Client: My target is a thermonuclease family protein from Pseudomonadota, possibly just one domain of it: MLLFLSLPAFAAKGTIAGHCRVVDGDTIWVDASSGNTEVRLQGVAAPEDPREPGGKEATAYMRQICEGEQVRCELDGSKTRGREVGICHVEGNDIGAKVIAAGLARDCPRFSKGRYQNLEQSQARHLAFPGYCSPR

The starting design is a 70-residue minibinder: QDAGESPEERKARLEQAKRNIAAAAYSELKEAKKNAKGGDPASKREIAKLEKFLAKLENNPDYFEKLINQ

Predicted starting complex, target first:
């Protein structure tokens, strides 16, 4: 019988770390001496700040948990509008998971593959759901 | 368009968001306190941050709204 080898959560295309500078509820900069990288949080759909209801709240919460903190992001190797895409942690906590669990953003299943499905709050259903988030 | 929210709907959404944020922060605080008993220094910093945040939410009834209207 084959033994299962326990692997780290995932093969990201690269890991970066630096200080978090928040753009909005699903986008941050990772500022390091080696360069600054804009990262779109994989599988997270926050409302547009300020245009959509909830947008300012998601941005404010992301600032509370990330702004100025040391952040580590595992990049998946894809880009969207020139931004890297990845999963980011502060103090070992997935900040995309946090904003979704707070009811301030929605799971984006096409990209999360269900990773945040159980964290999405029922009241977040009134938030905008981008068409690109629908599974195919 | 996404601009059809009434003042009452906004108030209810913000109250629920505040409750969810507080519940998540309390859960994180409990986990951080458990990890700090294991001697993890990052957990001690997280405890201090979470306690300050929760104290602001509890002791300043307008804090969350002020935060989102920066």
């Amino acid at each position: 019988m084959l033994l299962f080898l326990s692997l780290p959560a995932f093969a990201a295309k690269g890991t970066i770390a630096g200080h978090c500078r928040v753009v909005d509820g699903d986008t941050i900069w990772v500022d390091a001496s080696s360069g600054n990288t804009e990262v779109r949080l994989q599988g997270v759909a926050a409302p547009e700040d300020p245009r959509e209801p909830g947008g300012k709240e998601a941005t404010a919460y992301m600032r509370q948990i990330c702004e100025g903190e040391q952040v580590r992001c595992e990049l998946d190797g894809s880009k969207t509008r020139g931004r890297e895409v990845g999963i980011c942690h502060v103090e070992g906590n997935d900040i995309g998971a946090k904003v979704i669990a707070a009811g301030l953003a929605r799971d984006c299943p096409r990209f999360s593959k269900g990773r945040y499905q159980n964290l999405e709050q029922s009241q977040a259903r009134h938030l905008a759901f981008p068409g690109y988030c629908s599974p195919r | 368009q996404d601009a059809g929210e009434s003042p009452e709907e906004r108030k209810a959404r913000l109250e629920q968001a505040k409750r969810n944020i507080a519940a998540a922060a309390y859960s994180e605080l409990k986990e951080a306190k458990k990890n700090a008993k294991g001697g993890d220094p990052a957990s001690k910093r997280e405890i201090a941050k979470l306690e300050k945040f929760l104290a602001k939410l509890e002791n300043n009834p307008d804090y969350f709204e002020k935060l989102i209207n920066q």

Where does it sit?

Consultant: Its three helices meet a largely helical surface, where target Y61, A102 and L104 offer nonpolar contact amid charged residues such as E57, E69, E91 and K98. Every structure and binding outcome here is computed, and none is measured.

Client: With R to L at position 13 and F to R at position 64, would the binder hold on more firmly?

Consultant: No, less firmly, the predictions say. In the first helix, binder R13 lies against target P53 and forms a salt bridge with E57, which leucine cannot do. Binder F64, in the third helix, only grazes E57. The variant has no reliable placement, so neither replacement can be singled out.

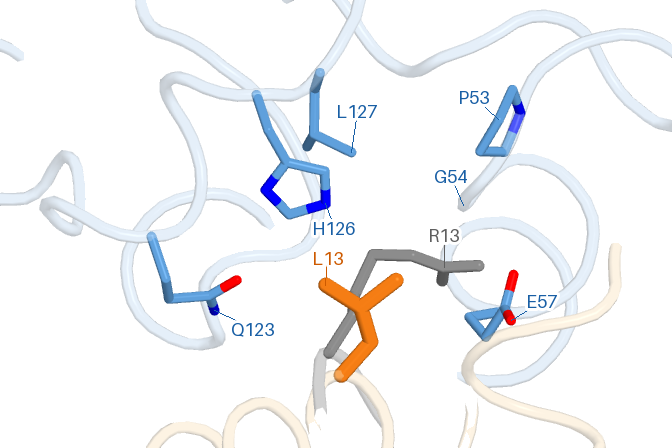
R to L at position 13, overlaid on the earlier pose near target P53 and E57, with the old side chain gray, the new one orange and target residues blue. These views use one predicted model apiece and draw its polar contacts as dashes; the text follows the consensus of the predictions, so the two can differ.

Client: How would you classify E to L at position 28 with F to V at position 64?

Consultant: As affinity-reducing, by prediction. Binder E28, in the first helix, pairs with target K98, and leucine lacks the charge for that. Valine also shrinks the side chain at 64. Either could matter, but the pose is too uncertain to tell.

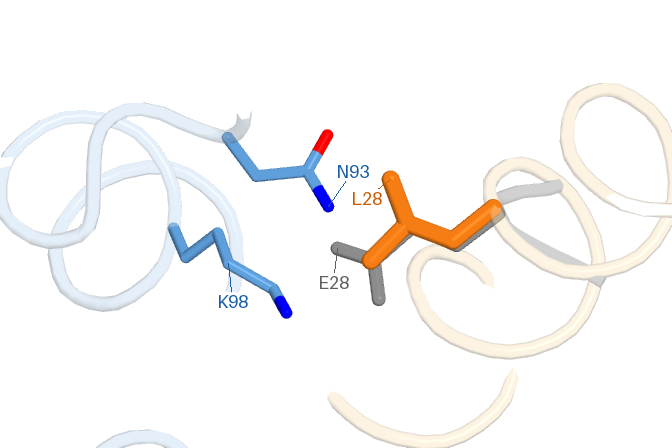
E to L at position 28, overlaid on the earlier pose near target N93 and K98.

Client: Should I prioritize D to Y at position 2 with F to T at position 53?

Consultant: No, predicted binding falls. Binder D2, in a loop, touches target P53, while binder F53, in the second helix, rests on target Q64. Threonine may be too small to replace that ring, though no dependable pose emerges to show it.

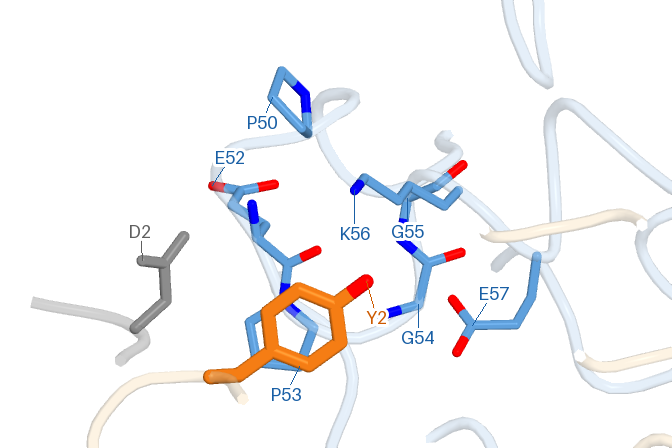
D to Y at position 2, overlaid on the earlier pose near target E52 and P53.

Client: What happens with A to R at position 17 and R to H at position 45?

Consultant: Modelled binding deteriorates. Binder A17 just brushes target L104, where a long, charged arginine may fit poorly. Binder R45 forms salt bridges with target E69 and E91, which a mostly neutral histidine is unlikely to keep. The new contacts are unresolved, and the starting design remains the current lead.

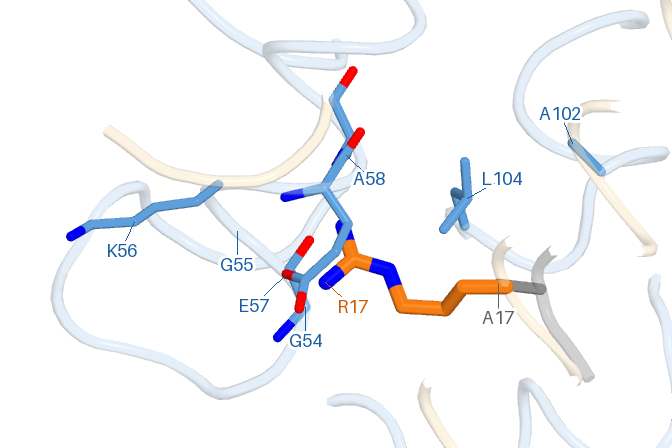
A to R at position 17, overlaid on the earlier pose near target E57 and L104.

Client: Would R to F at position 13 with I to M at position 68 give a firmer hold?

Consultant: Yes, a far firmer one is predicted. Binder F13 leaves arginine's partners to lie against target L104, Q123 and L127, with a backbone hydrogen bond to Q123. In the third helix, M68 keeps target E57 and A60 but trades K56 for Y61. Binder R10 takes over the E57 salt bridge and A17 settles on L104, although a few contacts go, including binder R45 with target E91. Better burial of nonpolar surface is a plausible reason, with the credit shared. This becomes the current lead.

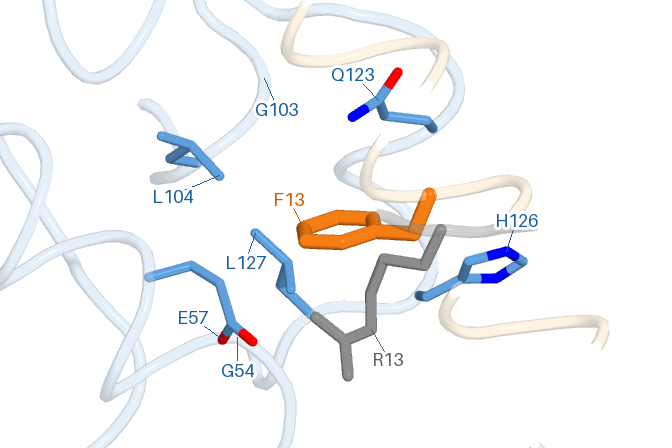
R to F at position 13, with target L104, Q123 and L127.

Client: How do you class A to V at position 17 with M to V at position 68?

Consultant: As strongly affinity-reducing in the model. Binder V17 still touches target L104, but V68 loses Y61 and returns to K56, E57 and A60, like the original isoleucine. A short, branched side chain seems to lack methionine's reach. Binder F64 picks up Y61, and E46 loses a hydrogen bond to target N93.

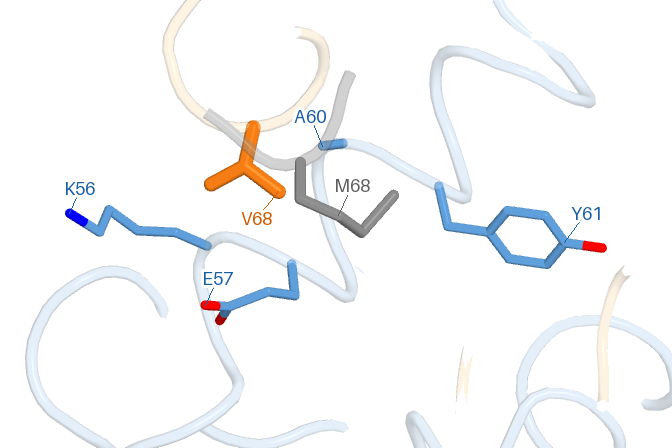
M to V at position 68, with target K56, E57, A60 and Y61.

Client: Is L to Y at position 14 with I to L at position 21 worth prioritizing?

Consultant: No, expected binding falls sharply. Along the first helix, binder L14 leans on target E57, and I21 on Y61 and A102. Added bulk or altered branching could spoil that fit, but without a trustworthy pose this is conjecture.

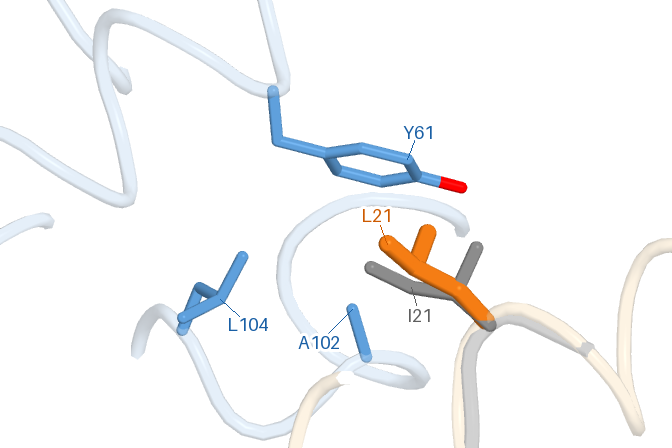
I to L at position 21, overlaid on the earlier pose near target Y61, A102 and L104.

Client: What do K to R at position 49 and L to F at position 67 do to binding?

Consultant: It is predicted to deteriorate greatly. Binder K49, in the second helix, forms salt bridges with target E69 and E91, whereas R49 hydrogen-bonds to the backbone of Q64. Binder L67 rests on Q64, but F67 hardly reaches target A60, and M68 slips off Y61. Apparently, keeping charge and hydrophobicity is not enough when shape changes.

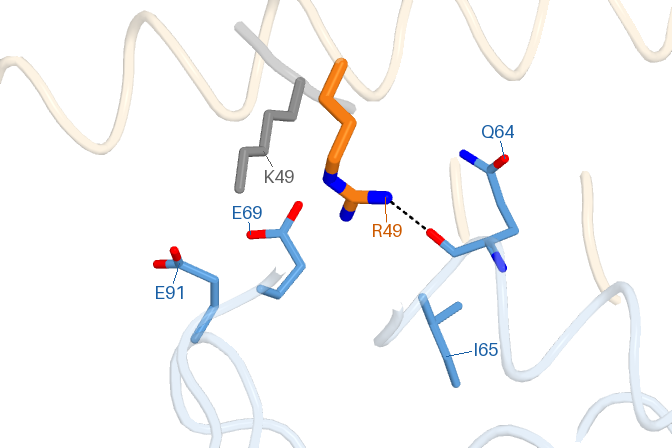
K to R at position 49, with target Q64, E69 and E91.

Client: Would the binder grip more firmly with A to I at position 24 and E to Q at position 46?

Consultant: Yes, more firmly, as computed. Binder A24 has no lasting contact, while I24 reaches from the first helix to target K98, A101 and A102. Binder E46 hydrogen-bonds to target N93 but sits near the like-charged E91. Neutral Q46 lies against E91, and binder E28 now bonds to N93. Filling a gap and easing repulsion may both help. This candidate becomes the current lead.

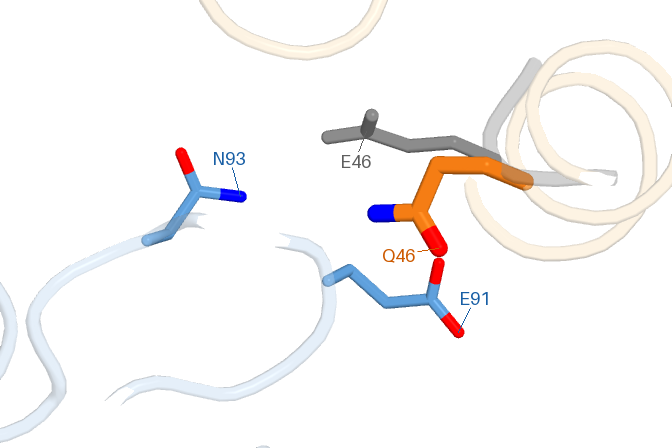
E to Q at position 46, with target E91 and N93.

Client: How would you classify D to S at position 2 with A to V at position 17?

Consultant: Neutral, by prediction. Neither residue at binder position 2 holds a contact. V17 touches target L104 as alanine does, though binder F13 loses its backbone hydrogen bond. Valine's being tolerated here suggests that the earlier drop comes mainly from valine at 68.

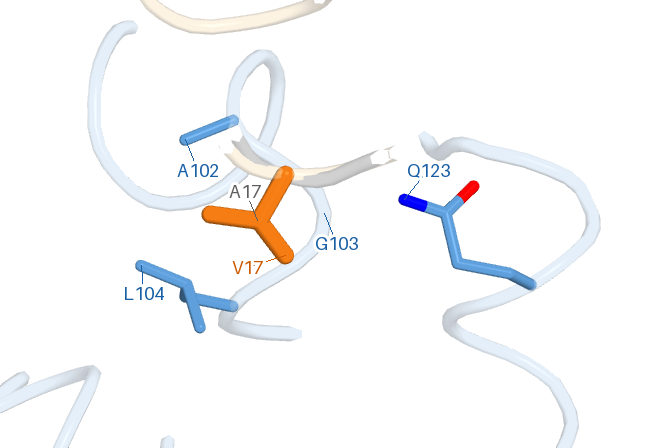
A to V at position 17, with target L104 and Q123.

Client: Should I prioritize A to H at position 25 with N to D at position 60?

Consultant: There is no particular reason to, as modelled binding is unchanged. Binder H25 adds a hydrogen bond to target Y61 where alanine has no steady contact, but it may merely replace one to water. Binder position 60, in a loop, stays clear of the target.

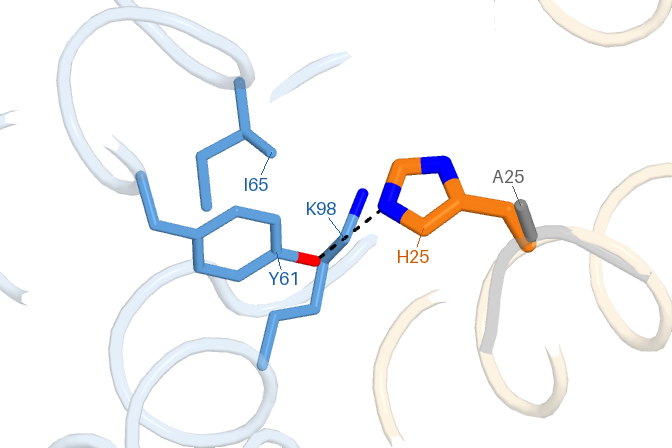
A to H at position 25, with target Y61, I65 and K98.

Client: What happens with R to Y at position 10 and N to S at position 69?

Consultant: Predicted binding deteriorates. Binder R10 forms a salt bridge with target E57, despite the nearby positive K56. Y10 touches and hydrogen-bonds to E57 but offers no opposite charge. Binder S69 drops asparagine's hydrogen bond to K56, and M68 loses target Y61.

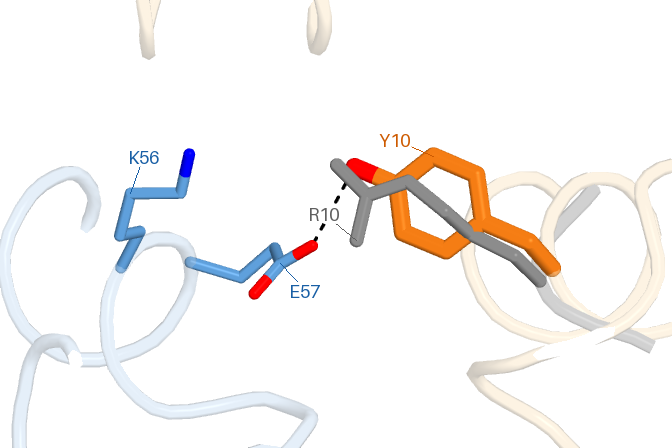
R to Y at position 10, with target K56 and E57.

Client: Would D to E at position 62 with N to S at position 69 tighten the hold?

Consultant: No, it is expected to be about as firm as before. Neither acid at binder position 62 engages the target, and S69 again gives up the bond to target K56. That bond looks dispensable, which points to tyrosine at 10 as the previous candidate's problem.

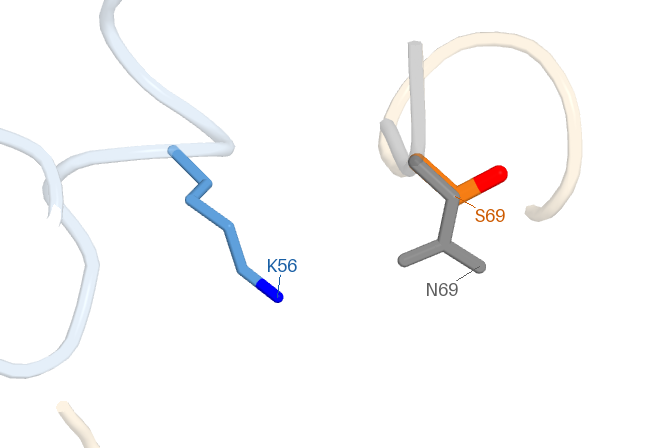
N to S at position 69, with target K56.

Client: How do you class A to H at position 25 with A to L at position 36?

Consultant: As neutral in the predictions. Binder H25 both hydrogen-bonds to target Y61 and lies against it, without evident benefit. Binder position 36 stays off the interface with either side chain.

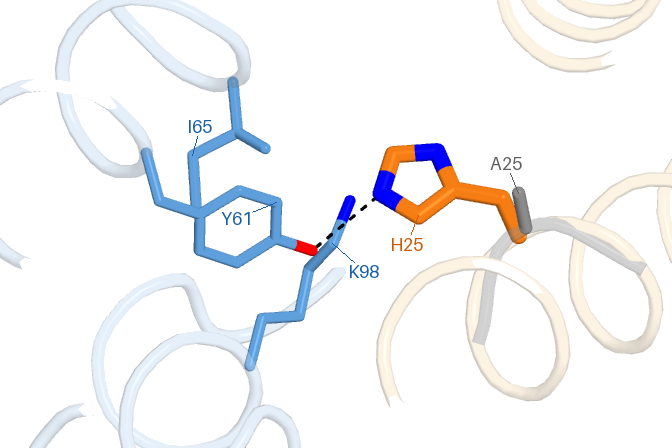
A to H at position 25, with target Y61, I65 and K98.

Client: Does A to H at position 25 with A to G at position 55 deserve priority?

Consultant: Not particularly, since computed binding is unchanged. Here binder H25 only skims target Y61, I65 and K98, suggesting its hydrogen bond is loosely held. Binder position 55 touches the target neither before nor after.

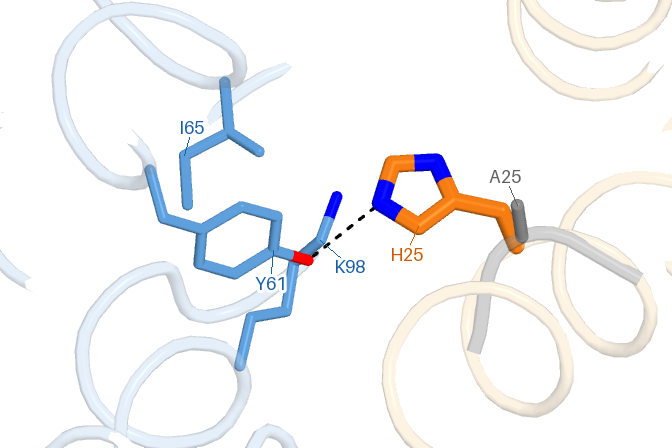
A to H at position 25, with target Y61, I65 and K98.

Client: What happens with A to V at position 17 and A to H at position 25?

Consultant: Predicted binding stays level. Binder V17 keeps target L104 and H25 bonds to Y61, while F13 again loses its backbone bond to Q123, which therefore seems inessential.

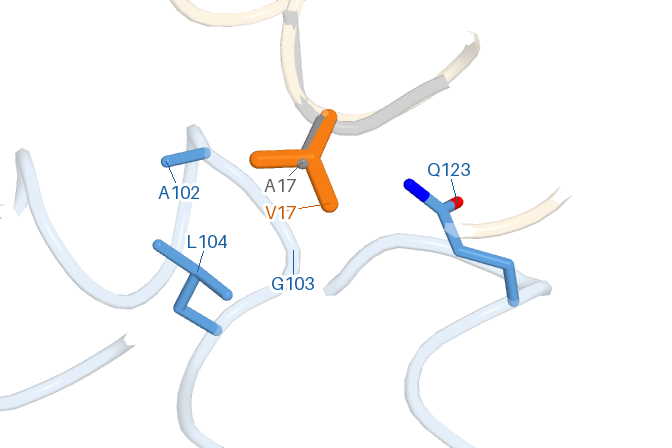
A to V at position 17, with target A102, L104 and Q123.

Client: Would A to H at position 25 with S to A at position 43 hold more firmly?

Consultant: No, about as firmly, in the model. Binder H25 bonds to target Y61, and position 43 remains out of contact. Binder N20 gains a hydrogen bond to target Q123 as N69 loses its own to K56, with no apparent net effect.

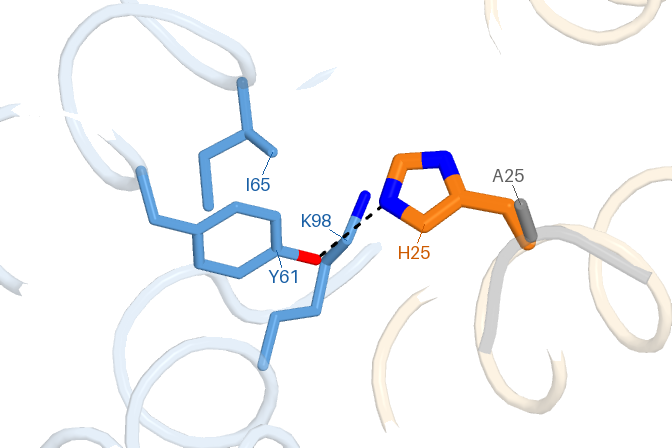
A to H at position 25, with target Y61, I65 and K98.

Client: Which design comes out best?

Consultant: The current lead, which carries F13, I24, Q46 and M68. It has a confidently modelled interface and is predicted to bind far better than the start. Its sequence is: QDAGESPEERKAFLEQAKRNIAAIAYSELKEAKKNAKGGDPASKRQIAKLEKFLAKLENNPDYFEKLMNQ

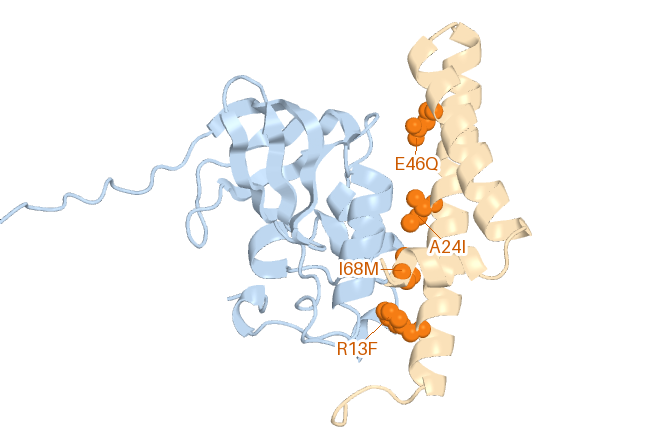
The final complex, with the target pale blue, the binder pale orange and the side chains that differ from the start as orange spheres.

Client: So what does this target want from a binder?

Consultant: The predictions favor a nonpolar stripe along the binder's first helix: an aromatic at 13 against target L104 and L127, a small residue at 17, and isoleucines at 21 and 24 covering Y61, A101 and A102. They also favor a long, flexible side chain at 68 that reaches target Y61, with binder F53 and L67 resting on Q64.

Around that core, they favor complementary charges, with binder R10 at target E57, E28 at K98 and K49 at E69, and a neutral residue at 46 beside E91. Because the replacements come in pairs, these individual roles are inferences.

They disfavor shortening binder position 68, giving up the charge at 10, and the paired changes of shape at 14 and 21 or at 49 and 67. Peripheral hydrogen bonds from binder positions 25 and 69 make little predicted difference.